The target is a PPC domain-containing protein from Bacillaceae.

Target sequence: MSSQVTMNNQVVYGSLDVAEDLMDGILSICKEKHIHSGMVTCIGSLDTTGFTVFKVNEKNKPDGYAEPFMIDEPVELIQATGFICQDESGELDMHLHGIVERMDGSIHAGHFLRGFNKVCITVEFTIIYSHDVTAVRKYNAALNYKTISFTSKST

Starting minibinder: MSWRQRLMAFLRKLGVFGDGGINPEALRDPRFQAAFRRFLETLSPSEREAARNLVRHFRDRRI

The two are predicted to dock like this:
């Protein structure tokens, strides 16, 4: 378990244009602005969507992921929320979940897959970030999933 | 057929999907890795990066 408090938060307000990838676009802005830890929220529309969900094992416990679900038609991006972090090698990473609505009114939600969610019209987003918190996403063998640990750079 | 559909079909053909989920052993097979390298050559640079990220996401959750 990890949690951190910081008083030095900053906020990015931004948007992504047609044909940008949702996650790669936000990560590119994070790279440009030297953001390594933060929270993202966004709304808009996607031309294509790709996500997965966890799969339960025979003991009804989460264990791995289901086959990716792909939507190849425009959807409303009702919300996506997630965290900017670094992987074990220090590269930028993002854990993002989203909710989309298709033209027939059906709702789909899941763990968004990087490179598989392309902006249709626009996506508007905010990033609340701090340089005082380190967020590292790494594999947790006890859970069989990657989880984010938060630590302070100084106390 | 879109590159996304081709990727899903490729992964299914190589046994990555089965029994209601991802088969991690298929992702570690040297035959898969050789075939995946050739499949990536059919993609644009950005599509390659997305495909690599997908495979890494499902393979490396234990590493």

All structures and outcomes here are computed rather than measured, with each effect on binding judged by how a model rates the interface.

## Step 1: F58E+R61D

The variant ranks far worse than the starting design, which remains the template. Binder F58 packs against the target's T52, Y65 and P68, and binder R61 against its Y139. With both made acidic, the model cannot place the binder reliably. A carboxylate is probably a poor substitute for a ring on that largely nonpolar patch.

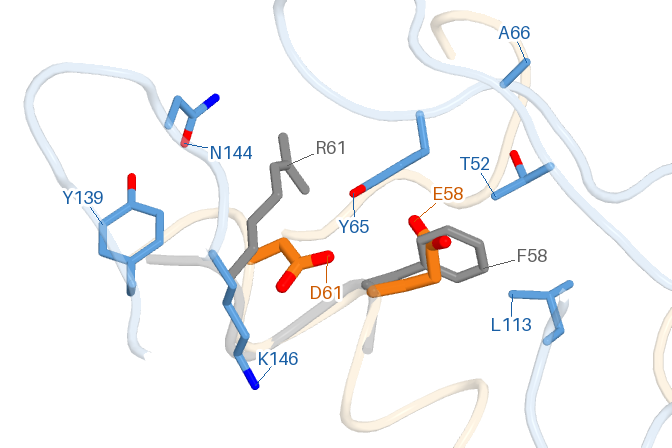
F58E+R61D overlaid on the template's pose near target T52, Y65 and Y139, with old side chains in gray, new ones in orange and target residues in blue. Dashes in these pictures mark polar contacts in a single prediction; only those that persist from model to model count as bonds in the text.

## Step 2: R12A+A50V+R61K

This combination ranks worse and is dropped. Alanine cannot keep binder R12's salt bridge to target E67. Valine adds bulk where A50 meets the target's G115 and F116, and lysine keeps the charge beside its Y139. The new pose is too uncertain to show which change matters.

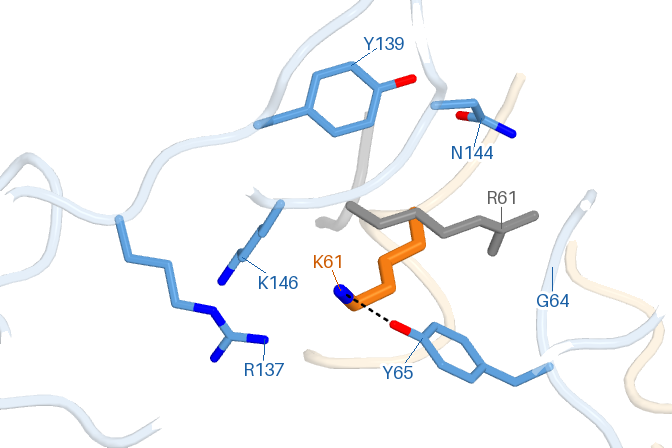
R61K with target Y65, R137, Y139 and K146.

## Step 3: L54W+D60E

The pair is predicted to be highly damaging, and no dependable pose emerges. In the template, binder L54 sits against the target's L113 and F116, while D60 only grazes its Y139 and K146. Crowding by the large indole seems a likelier cause than the slightly longer acid.

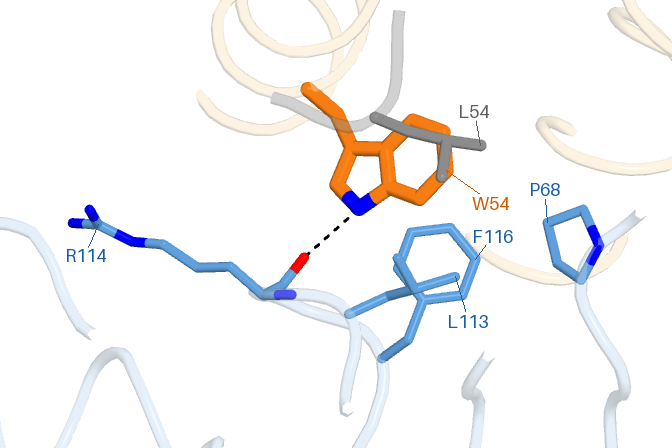
L54W among target P68, L113, R114 and F116.

## Step 4: L54P+R56M+R61K

These mutations rank far worse, leaving the binder's position unresolved. Proline removes the leucine that covers target L113 and F116, and probably distorts the binder's fourth helix. Binder R56 has no lasting contact to lose, and R61K is chemically mild, so suspicion falls mainly on position 54.

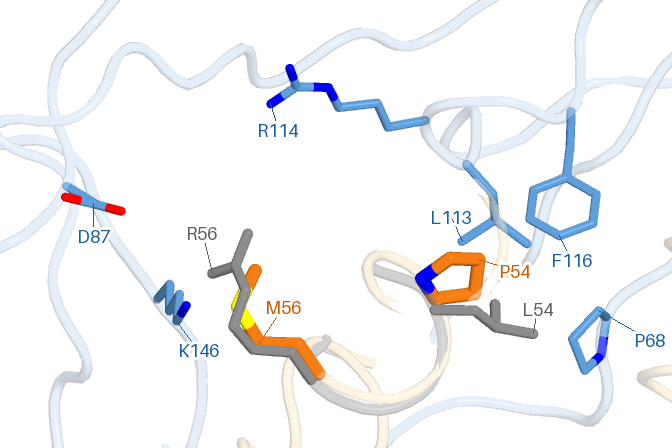
L54P+R56M overlaid on the template's pose, with target D87, L113, R114 and F116.

## Step 5: R56H+R61M

The result ranks worse, so the template stands. Binder position 56 makes no consistent contact as either residue, while M61 trades the target's Y139 for Y65. Elsewhere, binder A50, H57 and F58 lose their packing on target F116, H111 and Y65, respectively, suggesting that the fourth helix sits less snugly.

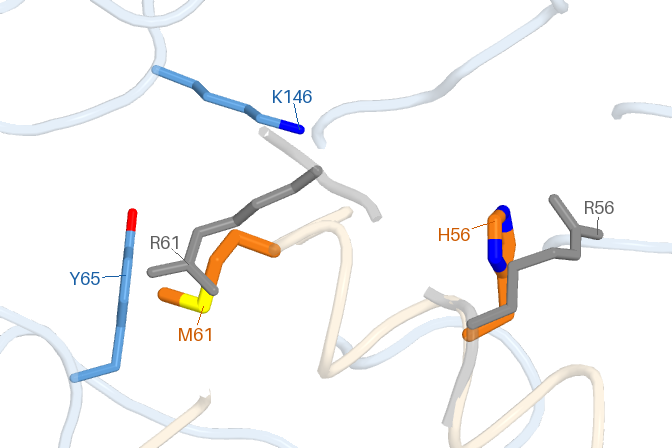
R56H+R61M near target Y65 and K146, with the old binder overlaid on the new pose.

## Step 6: F17K+G20Y

This pair is predicted to be damaging. The ring of binder F17 lies on the target's E67 and P68, and G20 just brushes its K55 and A66. Lysine gives up that flat packing surface, and tyrosine may restrict a loop shape that glycine allows. Without a reliable pose, both explanations are tentative.

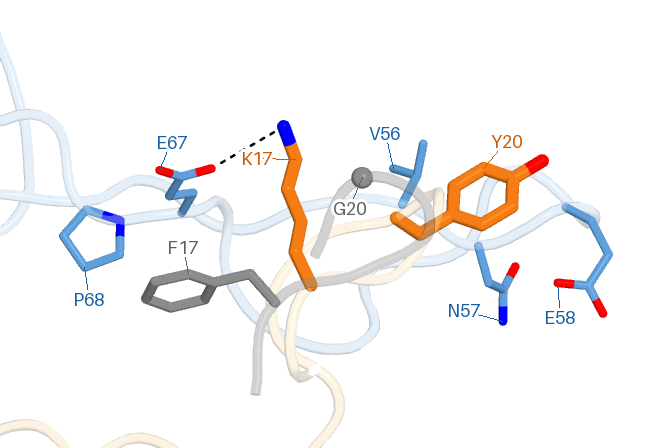
F17K+G20Y with target V56, N57, E58, E67 and P68.

## Step 7: A50E+F58W

Here the design ranks worse and has no convincing placement. Glutamate brings charge to where binder A50 touches target G115 and F116. Tryptophan keeps position 58 aromatic but may be too large for the space by the target's T52, Y65 and P68.

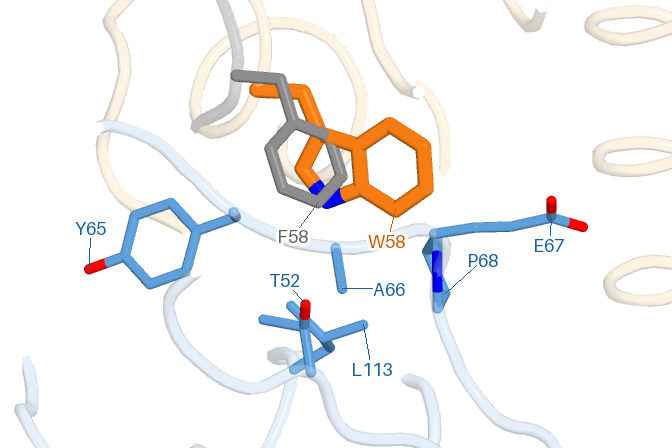
F58W overlaid on the template's pose, with target T52, Y65, P68 and L113.

## Step 8: W3F+I63V

The variant ranks better and becomes the template. Binder F3 packs on target F116 as the tryptophan did. Whereas I63 hardly reached the target's Y139, V63 packs on its H95, Y145 and T147, and uses its backbone to hydrogen-bond with R137 and the backbone of K146.

Binder D60 gains a salt bridge to target K146, R4 gains a hydrogen bond to the backbone of target I71, and R62 leaves target Y139. The smaller terminal side chain may let the tail settle against the target's strands, although W3F could also contribute.

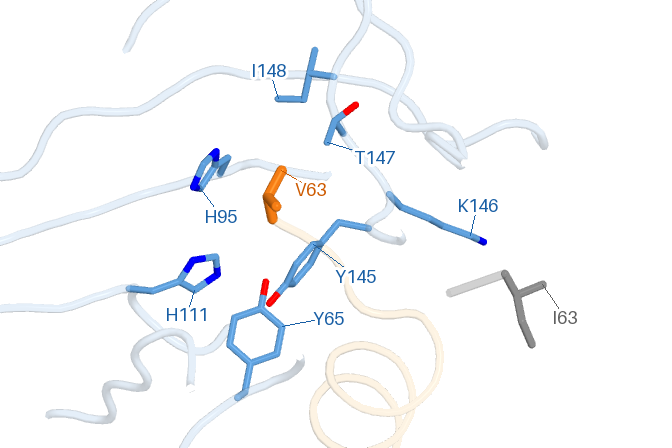
I63V with target H95, Y145, K146 and T147, the old binder overlaid on the new pose.

## Step 9: F17K+G21Q+F58M

Against the new template, this set ranks far worse. It removes both binder phenylalanines that pack on target P68, and adds a side chain at G21, which skims the target's K55 and Y65 to E67. No trustworthy pose results, perhaps because flexible chains cannot replace the rings.

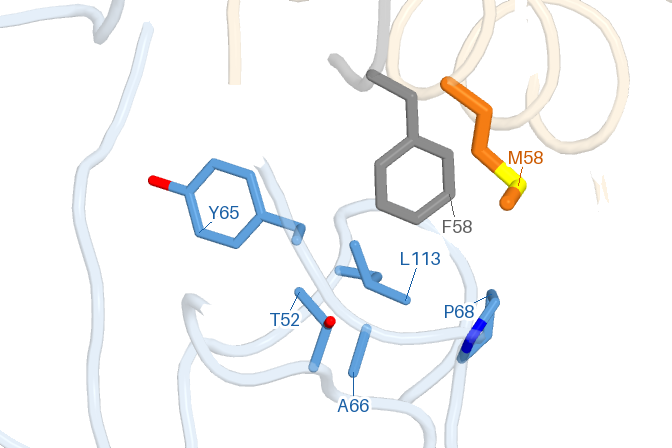
F58M beside target T52, Y65, P68 and L113.

## Step 10: L7V+R12M+F58Y

The prediction is strongly damaging, with the binding mode left uncertain. Valine shortens binder L7's reach toward target F116, and methionine cannot form R12's salt bridge with target E67. Tyrosine adds a hydroxyl that may fit poorly near the target's T52, Y65 and P68. Any of these could contribute.

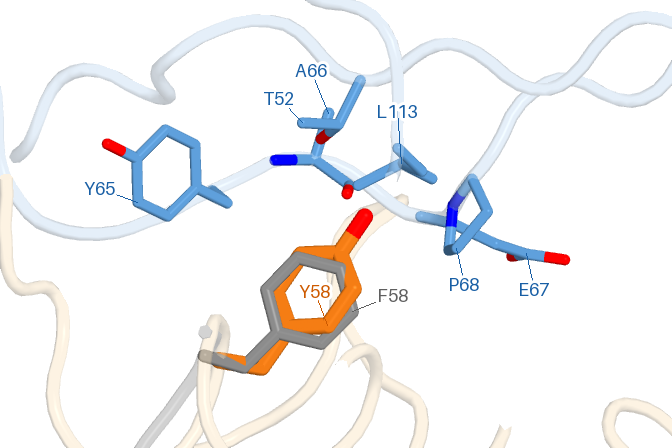
F58Y overlaid on the template's pose, with target T52, Y65, P68 and L113.

## Step 11: R4E+G21I+R61E

This variant ranks far worse. Binder R4 has a salt bridge to target D72, hydrogen bonds to its T48, T49 and I71, and packing on its T48, M70 and F116. E4 keeps only the F116 contact.

In this template, binder R61 pairs with target D63, packs on its N144 and Y145, and hydrogen-bonds to the backbone of N144 and K146. E61 merely rests on target Y65, and binder R62 loses its bonds to target Y65 and D93. Placing acids where arginines faced aspartates probably costs more than binder I21 gains by packing on target K55.

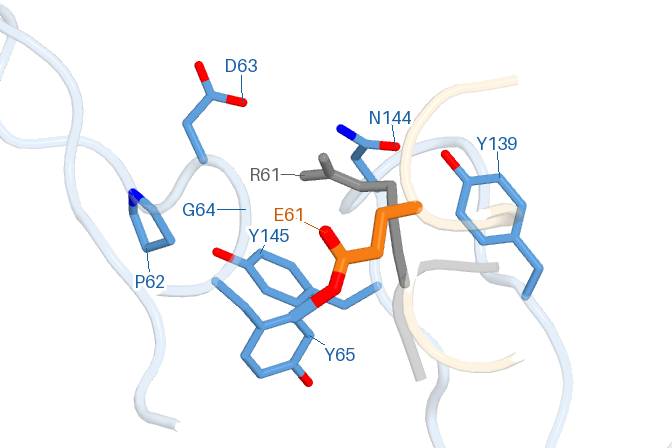
R61E with target D63, Y65, N144 and Y145.

## Step 12: N53L+R61I+V63A

The trio ranks worse and is not kept. Binder L53 packs on target R114, which asparagine scarcely touched, but neither I61 nor A63 holds a stable contact. Binder R62 also loses target Y65 and D93. The tail appears to come loose without the charge at 61 and the valine's packing at 63.

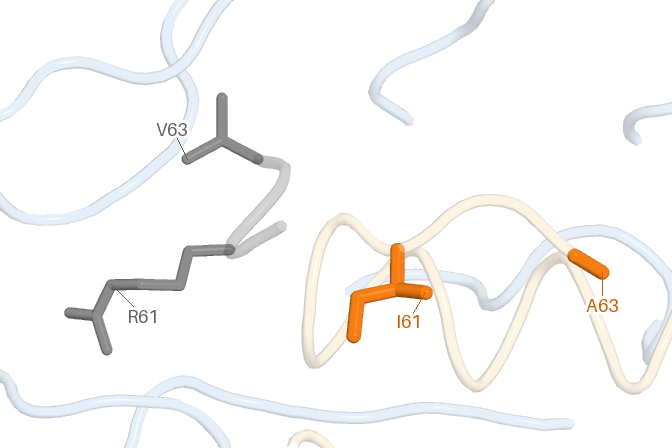
R61I+V63A with the old binder overlaid on the new pose, no target residue lying close enough to be drawn.

## Step 13: R4W+I22V+R62E

These mutations are predicted to be advantageous and give the next template. Binder W4 exchanges the arginine's polar network for broad packing across the target's P68, F69, M70, L113 and F116, a hydrophobic surface well suited to an indole. Binder M8 loses target M70, and V22 keeps the backbone hydrogen bond to target Y65 but not the packing.

Binder R62 paired with target D93 while lying near the like-charged R137. E62 reverses this, pairing with R137 and lying near D93, which now forms a salt bridge with binder R56. Binder N53 also gains packing on target R114. Both the new hydrophobic packing and the rearranged charges may help, and their shares cannot be separated.

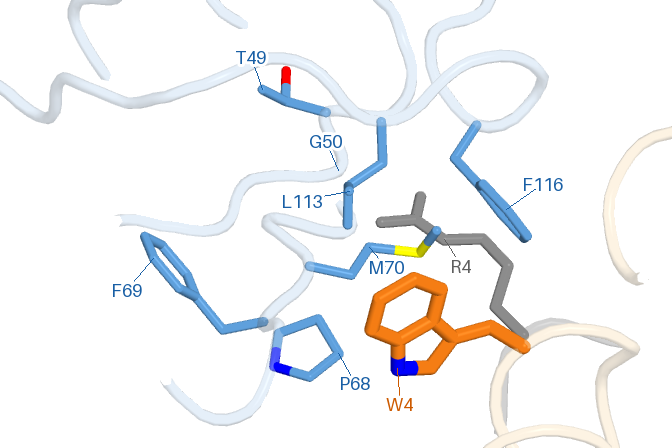
R4W against target P68, F69, M70, L113 and F116.

## Step 14: W4V+R12Y+V63Q

The variant ranks far worse than the updated template and cannot be positioned with confidence. Valine is probably too small to span target P68 to F116 as binder W4 does. Y12 forfeits the salt bridge to target E67, and Q63 puts a longer, polar chain where valine packs on target H95 and T147.

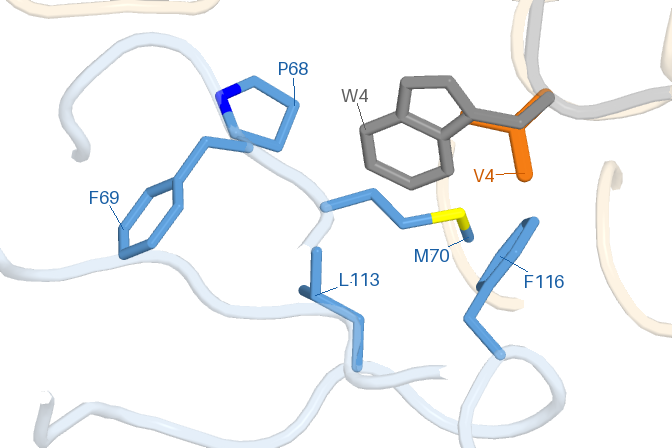
W4V overlaid on the template's pose, with target P68, F69, M70, L113 and F116.

## Step 15: L54R+R61L

This pair is predicted to be severely damaging. It puts a charge against the target's hydrophobic L113 and F116 while removing the charge that pairs with its D63. Both look like chemical mismatches, though no firm pose is available to confirm them.

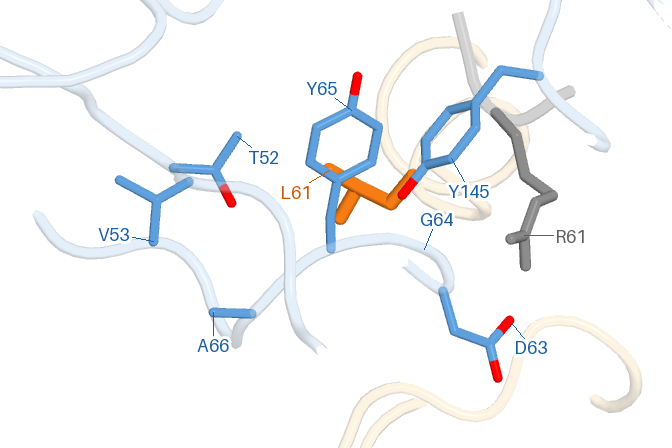
R61L overlaid on the template's pose, near target D63, Y65 and Y145.

## Step 16: A50V+R56K

The pair is predicted to be tolerated, ranking about level with the template, which is retained. Binder V50 keeps target F116 and adds G115. K56 pairs with target D87 instead of D93, moving clear of the target's R114 and R137. Binder H57 swaps packing on target Y65 and H111 for a hydrogen bond to H111, and other gains and losses seem to balance. This suggests that A50V was not the main problem in step 2, although the template differs.

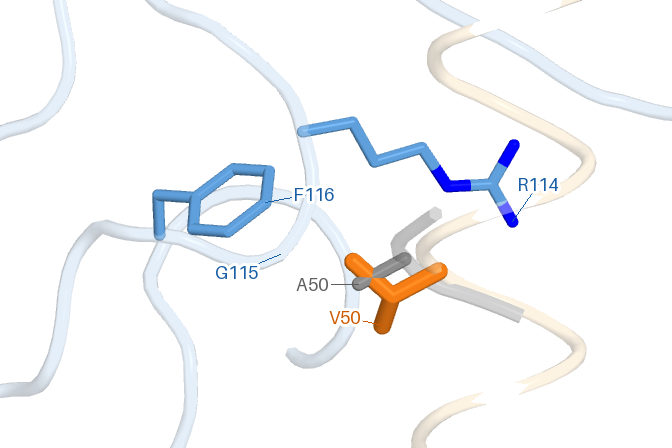
A50V beside target R114, G115 and F116.

## Step 17: F3L+D60W

Together these rank worse. Binder L3 still packs on target F116. W60 gives up the salt bridge to target K146 for packing on its G64, Y65, Y139 and Y145 and a hydrogen bond to the N144 backbone. Meanwhile binder L7, L54 and R56 lose target F116, L113 and D93, respectively. The new contacts apparently fail to offset the disturbance to established ones.

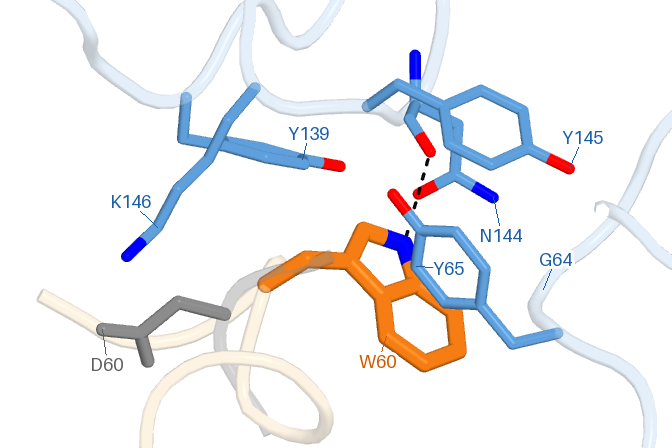
D60W among target G64, Y65, Y139, Y145 and K146.

## Step 18: A50W+N53A

The design ranks far worse, and the binder shifts on the target. W50 only glances off the target's T48, F116 and K118, and A53 loses the packing on its R114. Binder F3 comes off target F116, while W4 leaves target P68 and F69 for D72. Tryptophan probably overfills a site that accepts alanine or valine.

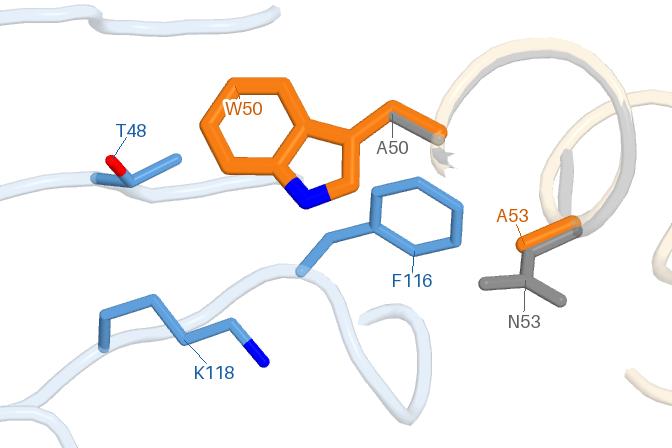
A50W+N53A near target T48, F116 and K118, with the old binder overlaid on the new pose.

## Step 19: F17M+R56Q+E62Q

This set is predicted to be very damaging. Binder M17 keeps target P68 but loses E67, and G20 loses its backbone hydrogen bond to that glutamate. Q56 no longer pairs with target D93, and Q62 has a hydrogen bond to target R137 in place of the salt bridge. Binder F58 and R61 also lose packing on target T52 and D63, respectively. Weaker charge pairing and a looser loop may both contribute.

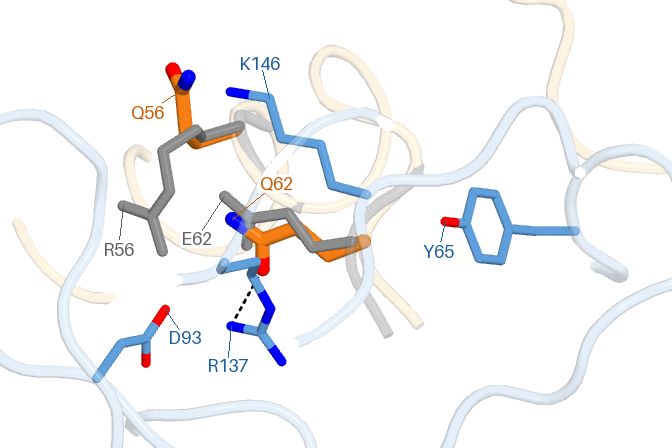
R56Q+E62Q with target Y65, D93, R137 and K146.

## The resulting design

The best design is the template from step 13, carrying W3F+R4W+I22V+R62E+I63V. It ranks far better than the start and has a confidently predicted interface.

Final sequence: MSFWQRLMAFLRKLGVFGDGGVNPEALRDPRFQAAFRRFLETLSPSEREAARNLVRHFRDREV

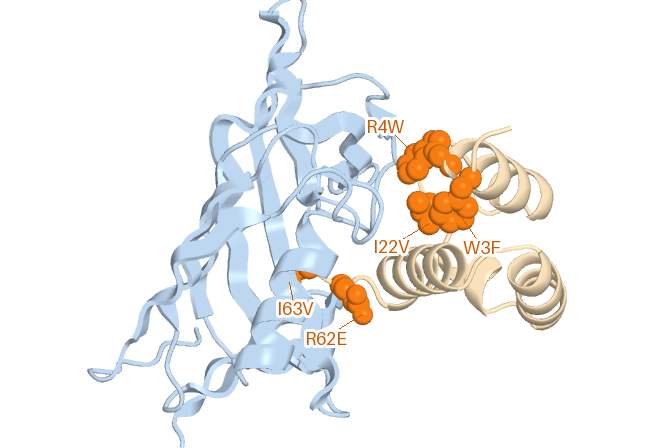
The whole final complex, with the target in pale blue, the binder in pale orange and side chains that differ from the start as orange spheres.

## What the predictions favor

Every step changes several residues, so preferences at individual positions are inferences.

The predictions favor close-fitting hydrophobic cover of the target's P68, L113, F116 and their neighbors. The binder supplies it with tryptophan at 4, phenylalanine at 3, 17 and 58, leucine at 7 and 54, and alanine or valine at 50. Every variant that replaces binder F17, L54 or F58 ranks worse, even when the new residue is also hydrophobic.

Around that core, the model prefers complementary charges: binder R12 with target E67, D60 with target K146, R61 with target D63, and E62 with target R137. Binder position 56 accepts arginine or lysine, each finding a target aspartate. Valine at 63 suits the target's H95 and T147, and backbone hydrogen bonds tie the tail to target Y65, R137 and K146, and the binder's 20–22 loop to target Y65 and E67.

The predictions argue against charge or proline at binder position 54, acid at 4, 50, 58 or 61, tryptophan at 50, 54, 58 or 60, and replacing R12, R61 or the glycines at 20 and 21.